# Shaping a nanobody against a SiaC family protein

The target is a SiaC family regulatory phosphoprotein domain-containing protein from Pseudomonadota.

Target sequence: MEKFYLAATNNTPEVDFDFPQRRLSLKGESYPESAAAFYGDILTKTNAFLDTLDQEKIDVSIQLLYFNSSSTKMLFSFFEMLYQAAEAGNAVRLDWYHDVDDETILEFGLELAEDFPAIEFHAHAVE

Starting nanobody, numbered sequentially rather than by an antibody scheme: QVQLVESGGGMVQPGGSLRLSCAASGFTISDYWMSWVRRAPGKGPEWVSVISRKGSMTSYADSVEGRFTISRDNAKNTLYLQMNSLKPEDTALYYCAREDFSSGSLLGDYWGQGTQVTVSS

Here is the predicted structure of the unmutated complex.
Amino acid sequence: MEKFYLAATNNTPEVDFDFPQRRLSLKGESYPESAAAFYGDILTKTNAFLDTLDQEKIDVSIQLLYFNSSSTKMLFSFFEMLYQAAEAGNAVRLDWYHDVDDETILEFGLELAEDFPAIEFHAHAVE
Amino acid sequence: QVQLVESGGGMVQPGGSLRLSCAASGFTISDYWMSWVRRAPGKGPEWVSVISRKGSMTSYADSVEGRFTISRDNAKNTLYLQMNSLKPEDTALYYCAREDFSSGSLLGDYWGQGTQVTVSS
Repeated sequence: MEKFYLAATNNTPEVDFDFPQRRLSLKGESYPESAAAFYGDILTKTNAFLDTLDQEKIDVSIQLLYFNSSSTKMLFSFFEMLYQAAEAGNAVRLDWYHDVDDETILEFGLELAEDFPAIEFHAHAVE
Repeated sequence: QVQLVESGGGMVQPGGSLRLSCAASGFTISDYWMSWVRRAPGKGPEWVSVISRKGSMTSYADSVEGRFTISRDNAKNTLYLQMNSLKPEDTALYYCAREDFSSGSLLGDYWGQGTQVTVSS
């Protein structure tokens, strides 16, 4: 699969999915007018990519300063796809970045790690 | 055979409360994220809420946040939606849905038949 890249906008994060190198990155803020329109293709491509893997390493980097409730639903779908890949024997590493002062983003990541124990979760405080 | 059966709908005045239930059969609910979806007259489906397998993570549409509470009882294979401070715009057919993450779908793979909620004076 070729790389998939979307530049960030005021309302949507940068999407940098380097499928050949098995590196997936979301960075910025997420409150699209339609979460379905923005995330639909992203989720379809992610699922297709993960279905091709057999005991591979996948590195995921998430640095979202803000995300709304509809984006949260899409992120749950994204993380569940990663979890299923990890349960199937792939090594999935998730690096979760949060502003050092943003306890809400940190707590979200920690609860995520609890629900997806097969994913290797790492939280990183950023100033 | 996967089945989801919603119940608890009815007619209620604005400001009232209802509790919806969804009985699942043919699969173990604790293996899945579950959601509520509603369809108002003349409108397409609207996601309402989602809950994780263990119930530790939840999310709500902005229109219902603070008024609705999703919960689950995995021992009874049942999903719930507590609806408080109901408004006329909450009038809709409410569906319980099982989340499917393998298709990239934004709505679940199995839905019940729905239970009608009508909020009017």

All structures and effects on binding described here are predictions and may be mistaken.

## The end of CDR2

What does tyrosine in place of the binder's Ser59 do? The edit is predicted to be harmful. Serine hydrogen-bonds to the backbone of target Ser69, whereas the mutant cannot be placed reliably on the target. A large ring may not fit so near that backbone, and the starting design remains the running best.

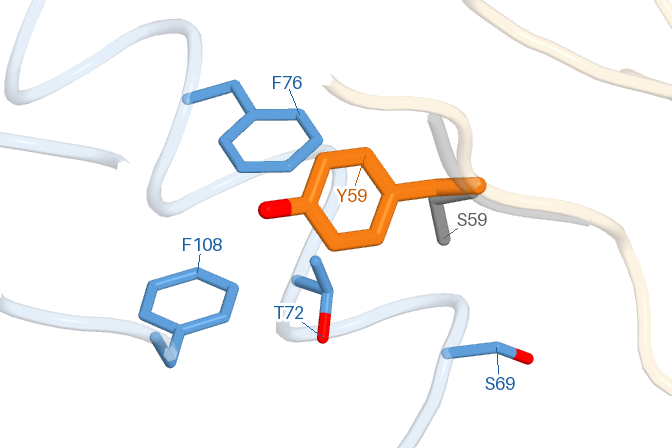
Tyrosine in place of Ser59, overlaid on the earlier pose near target Ser69 and Thr72, with the old side chain gray, the new one orange and target residues blue. Each close-up shows one of several predicted models, with close polar atoms joined by dashes; the discussion ignores those that don't recur across predictions.

## CDR3 and the helix around target Glu80

What about leucine in place of Phe101 with threonine in place of Ser102, both in CDR3? This pair is predicted to be helpful, and the mutant becomes the running best. Leucine keeps phenylalanine's contacts with target Ser77 and Glu80, reaches Phe76 and adds a backbone hydrogen bond to Ser77. Threonine retains the backbone bond to target Asn47 and, one methyl group larger, also touches Glu80, Met81 and Gln84. Binder Leu106 loses contact with target Ala36. The broader packing may explain the gain, though neither edit can be credited alone.

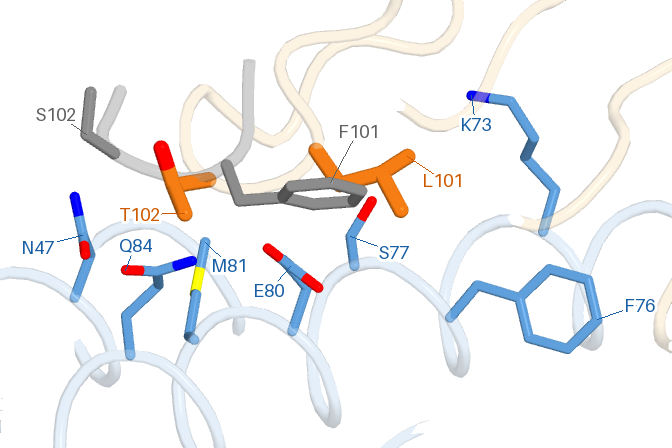
Leucine in place of Phe101 and threonine in place of Ser102, with target Phe76, Ser77, Glu80 and Gln84.

## CDR1, CDR2 and the helix around target Glu111

How does CDR2 take to phenylalanine in place of both Ser56 and Met57? Together they are predicted to be helpful, and both are carried forward. Position 56 trades a hydrogen bond to target Asp115 for contact with Glu107. Position 57 leaves target Phe76, Glu111, Leu112 and Asp115, keeps Phe108 and gains Phe67 and Thr104, a plausible home for an aromatic ring.

The whole binder also shifts. Its Trp33 leaves target Phe116, meets Phe108 and Glu111, and hydrogen-bonds to Asp115. Binder Val50 parts from target Lys73, and binder Arg53 loses its salt bridge to target Glu80. The benefit may owe as much to this repositioning as to either ring.

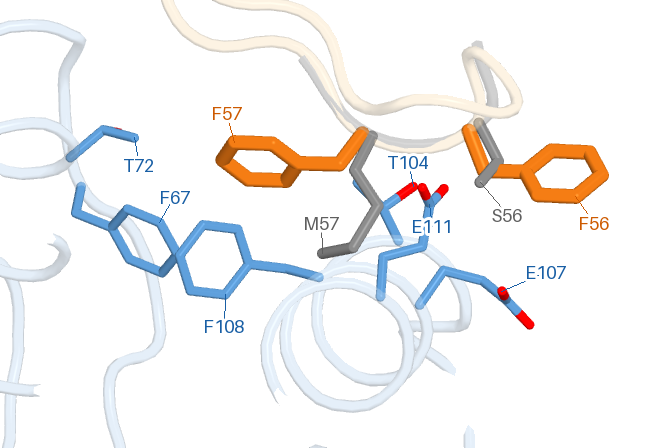
Phenylalanine in place of Ser56 and Met57, with the old binder overlaid on the new pose near target Phe67, Glu107 and Phe108.

What follows from tyrosine in place of Ser52 and asparagine in place of Gly55, in the same loop? The mutant is predicted to be very harmful. In the running best, Ser52 nestles against target Glu111 and hydrogen-bonds to it, while Gly55 only grazes it. With both enlarged, no dependable binding arrangement emerges, perhaps because the loop is crowded against the helix.

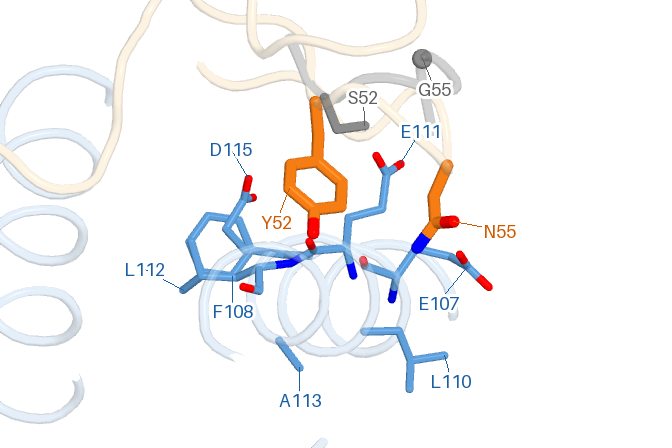
Tyrosine in place of Ser52 and asparagine in place of Gly55, overlaid on the earlier pose near target Glu107, Glu111 and Asp115.

And histidine in place of the binder's Lys54? That edit is predicted to be strongly harmful. Lysine lies against target Glu111 and bonds to it through its backbone, but the mutant's placement is uncertain. Histidine is shorter and mostly uncharged, which may suit this acidic helix poorly.

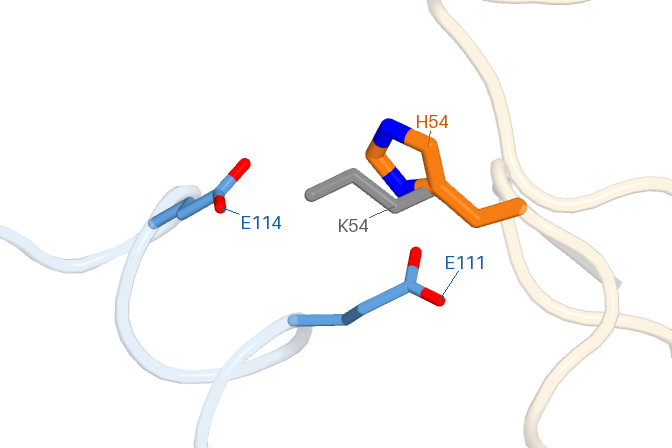
Histidine in place of Lys54, overlaid on the earlier pose beside target Glu111 and Glu114.

What happens in CDR1 with phenylalanine in place of Trp33? The effect is predicted to be very harmful. Tryptophan spans target Phe76, Phe108, Glu111 and Leu112 and hydrogen-bonds to Asp115. Phenylalanine, smaller and without a ring NH, touches only Phe76 and Phe116.

The binder shifts and recovers some starting contacts: its Ser52 bonds to target Asp115 instead of Glu111, and its Arg53 pairs with target Glu80 again. Binder Phe56 gains target Glu114, but binder Trp47 and Val50 lose their links to target Ser69 and Thr72, respectively. Tryptophan seems to anchor the newer pose, and it stays.

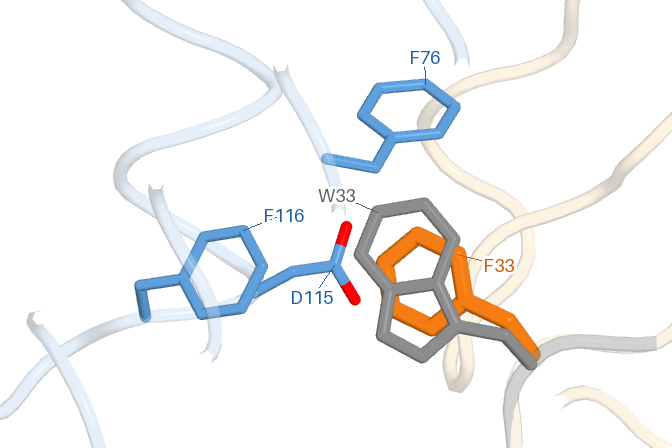
Phenylalanine in place of Trp33, with the old binder overlaid on the new pose near target Phe76, Asp115 and Phe116.

How does phenylalanine in place of the binder's Lys54 fare? It is predicted to be severely harmful. Lysine's contact with target Glu111 gives way to a model with no clear docking position. Both rings tried here fare badly, suggesting that flexibility, positive charge or both matter beside the target's glutamates.

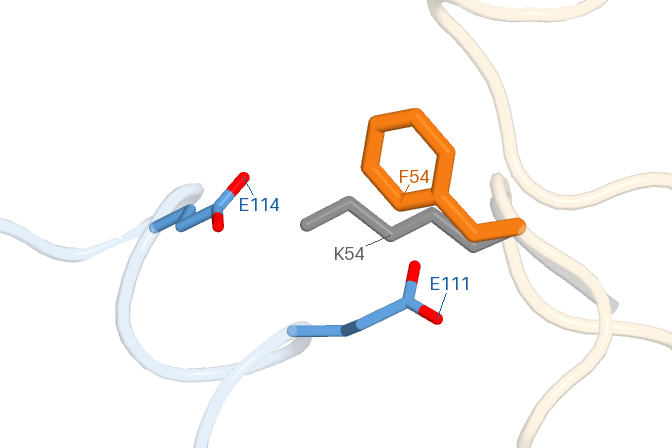
Phenylalanine in place of Lys54, overlaid on the earlier pose beside target Glu111 and Glu114.

## The loops surrounding target Phe76

What if CDR3 regains its original residue, phenylalanine in place of Leu101? The reversal is predicted to be very harmful. Since the binder's repositioning, leucine sits among target Phe76, Leu112, Asp115 and Phe116, and the mutant finds no convincing fit. Phenylalanine is accommodated in the starting design beside different neighbors, so the new site probably has less room for a rigid ring.

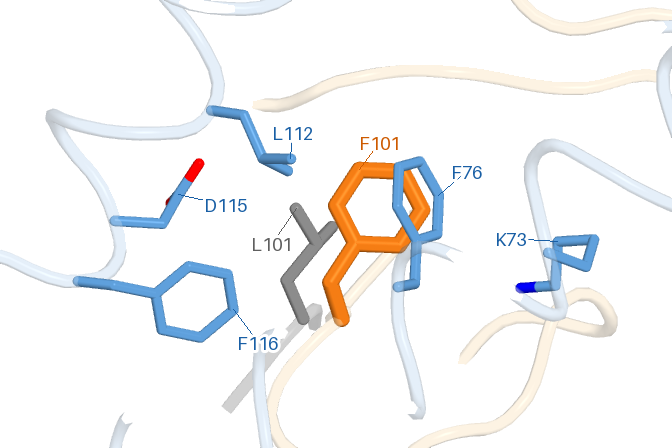
Phenylalanine in place of Leu101, overlaid on the earlier pose among target Phe76, Leu112 and Phe116.

What does tyrosine in place of the binder's Ser52 do by itself? Even alone, it is predicted to be strongly harmful. Serine's close hydrogen bond to target Glu111 probably needs a short side chain, and the tyrosine mutant yields no trustworthy complex. This edit is enough to account for the earlier result with asparagine at 55, whose own effect remains unknown.

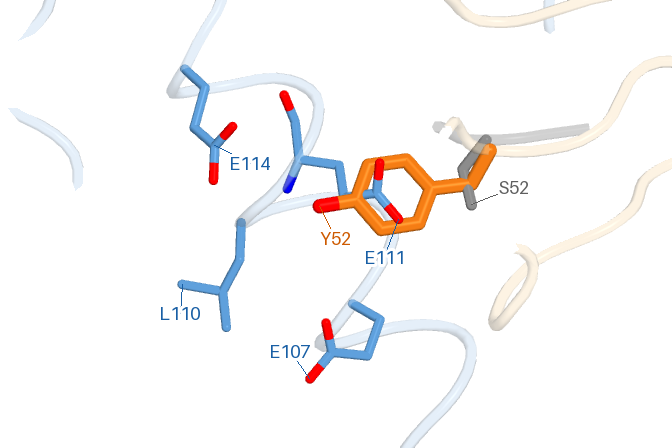
Tyrosine in place of Ser52, overlaid on the earlier pose near target Glu107, Leu110 and Glu111.

What comes of phenylalanine in place of both Trp33 and Leu101 in the binder? The combination is predicted to be very harmful, like each edit alone. Tryptophan and leucine both contact target Phor76's hydrophobic patch, including Leu112, and without them the binding mode is unresolved. Shrinking one side chain apparently does not compensate for enlarging the other.

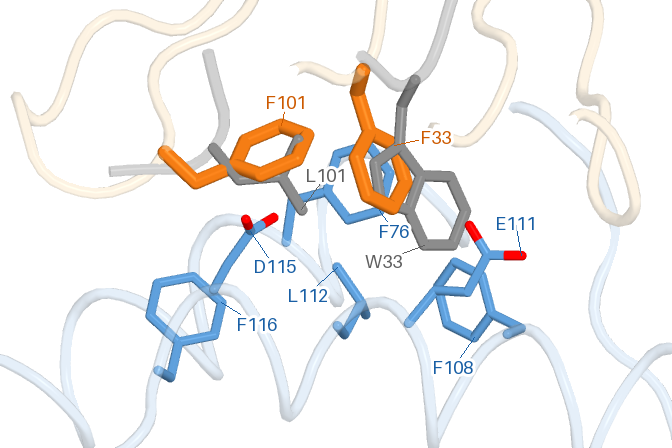
Phenylalanine in place of Trp33 and Leu101, with target Phe76, Phe108, Leu112 and Asp115.

How about proline in place of the binder's Leu101? This is predicted to be severely harmful. Leucine reaches target Phe76, Leu112 and Phe116, while the mutant has no well-defined position. Proline's shorter reach or its constrained backbone could be responsible.

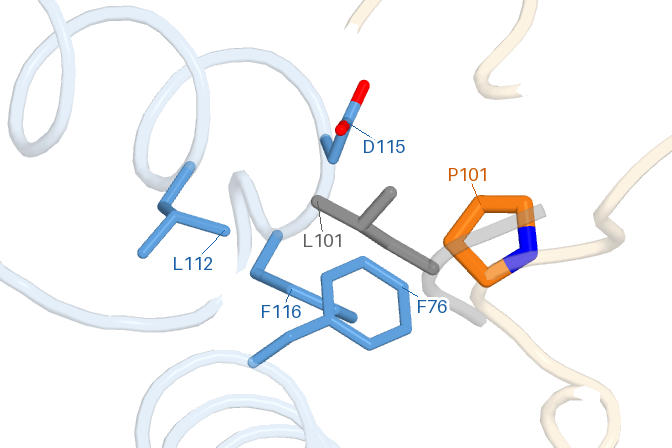
Proline in place of Leu101, with target Phe76, Leu112, Asp115 and Phe116.

What is the effect of proline in place of Val50 with tyrosine in place of Phe57, in CDR2? These edits are predicted to be very harmful. Valine rests against target Thr72 and Phe76, whereas proline touches Ser69 instead. Tyrosine keeps the ring's contacts with target Phe67, Thr104 and Phe108 and adds a hydrogen bond to Thr72. Lost packing or a strand distorted by proline may outweigh that bond, but neither edit is tested alone.

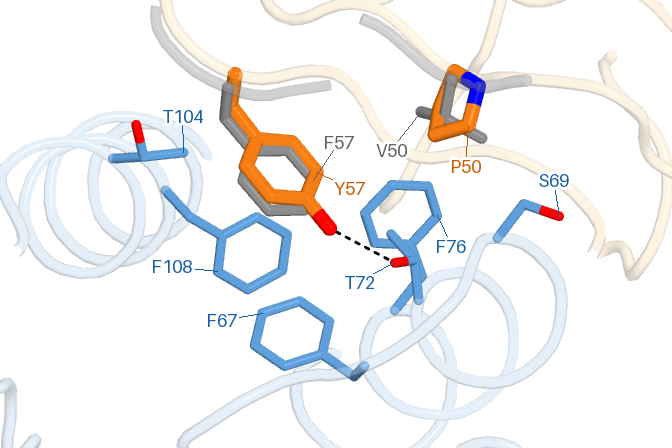
Proline in place of Val50 and tyrosine in place of Phe57, with target Phe67, Ser69, Thr72 and Phe76.

Where does glycine in place of the binder's Leu101 lead? The edit is predicted to be strongly harmful. Glycine has no side chain to lay against target Phe76, Leu112 and Phe116, and the mutant cannot be docked with confidence. Taken with phenylalanine and proline, this suggests that the site favors leucine's particular size and shape.

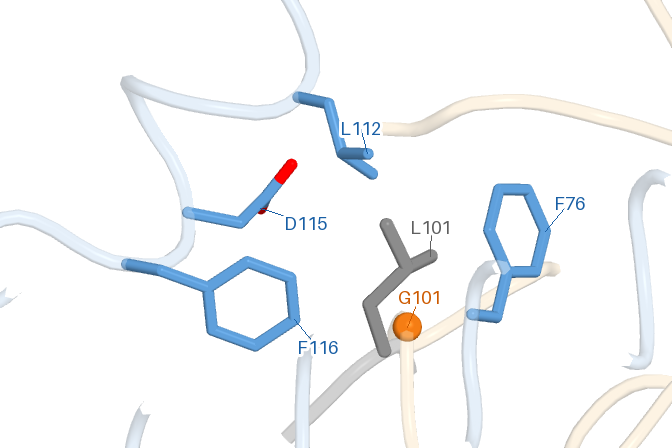
Glycine in place of Leu101, overlaid on the earlier pose among target Phe76, Leu112 and Phe116.

What if CDR3 carries aspartate in place of Glu99 and phenylalanine in place of Leu101? The pair is predicted to be very harmful. Glu99 forms a salt bridge with target Lys73 and Leu101 meets the patch around target Phe76, but the mutant gives no reliable arrangement. Aspartate keeps the charge with less reach, yet its effect cannot be read here, because phenylalanine at 101 is very harmful alone.

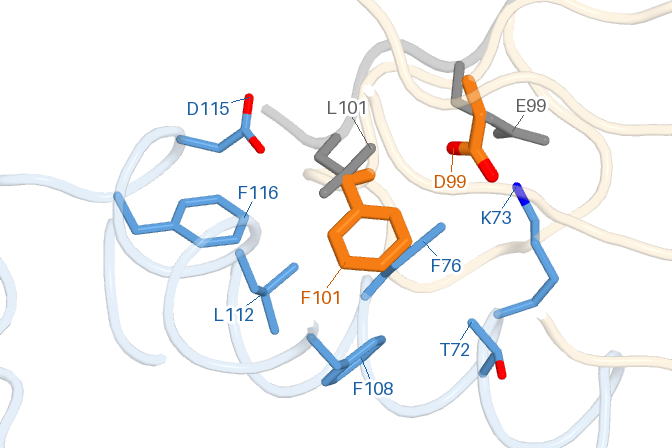
Aspartate in place of Glu99 and phenylalanine in place of Leu101, overlaid on the earlier pose near target Lys73, Phe76 and Phe116.

## The target's acidic edge, Glu107 to Asp115

How does CDR2 respond to asparagine in place of Phe56? The edit is predicted to be helpful, making this mutant the running best. Both side chains lie against target Glu107, so the contacts do not explain the gain. A small polar amide may simply suit a charged neighbor better than a hydrophobic ring does.

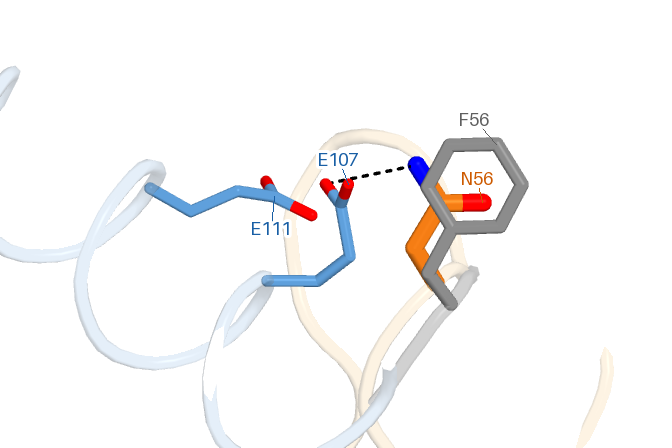
Asparagine in place of Phe56, with target Glu107 and Glu111.

What about asparagine in place of the binder's Arg53, together with phenylalanine in place of Leu101? This mutant is predicted to be severely harmful. Arg53 now hydrogen-bonds to target Glu111 and forms salt bridges with Glu114 and Asp115, while Leu101 touches target Phe76, Asp115 and Phe116. The mutant has no credible placement. Neutral asparagine cannot make salt bridges, but the edit at 101 could explain the result by itself.

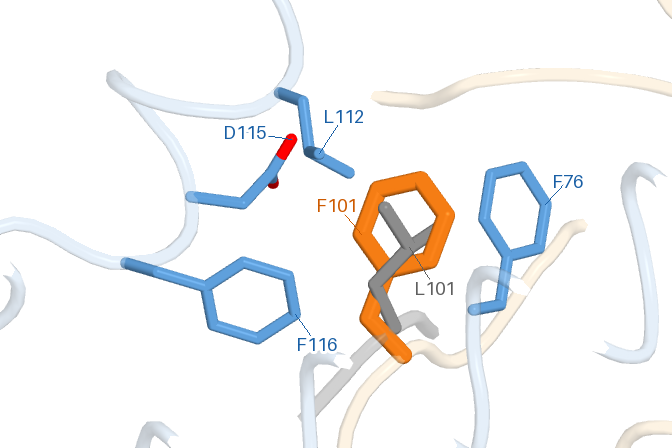
Phenylalanine in place of Leu101, overlaid on the earlier pose near target Phe76, Asp115 and Phe116.

## The whole interface

The best design overall carries Asn56, Phe57, Leu101 and Thr102, and is predicted to bind far better than the starting nanobody.

Its sequence is: QVQLVESGGGMVQPGGSLRLSCAASGFTISDYWMSWVRRAPGKGPEWVSVISRKGNFTSYADSVEGRFTISRDNAKNTLYLQMNSLKPEDTALYYCAREDLTSGSLLGDYWGQGTQVTVSS

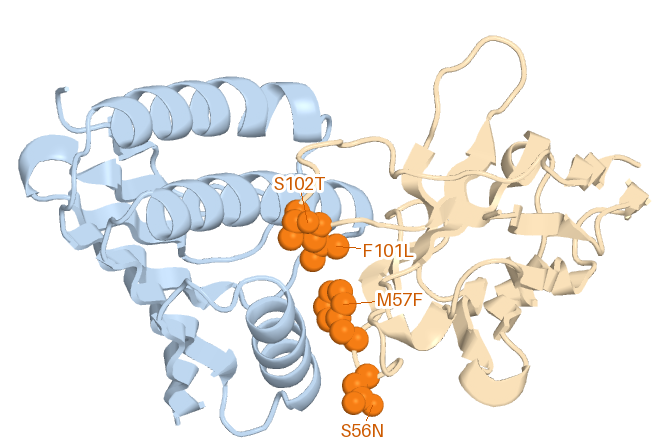
The final complex, with the target pale blue, the binder pale orange and side chains that differ from the start as orange spheres.

The predictions favor a binder that covers the target's aromatic patch with well-fitted hydrophobic side chains. That means tryptophan at 33 across target Phe76 and Phe108, bonded to Asp115; phenylalanine at 57 against target Phe67 and Phe108; and leucine at 101 by target Phe76 and Phe116. Binder Val50 and Thr102 extend this packing.

Around the patch, the favored design is polar. Its small Ser52 bonds to target Glu111, its positive Arg53 and Lys54 face the acidic helix, its Asn56 sits by target Glu107, and its Glu99 pairs with target Lys73, although the charges at 53 and 99 are never tested alone. The predictions argue against tyrosine at 52 or 59, rings at 54, a smaller ring at 33, proline at 50 combined with tyrosine at 57, and, in this pose, phenylalanine, proline or glycine at 101.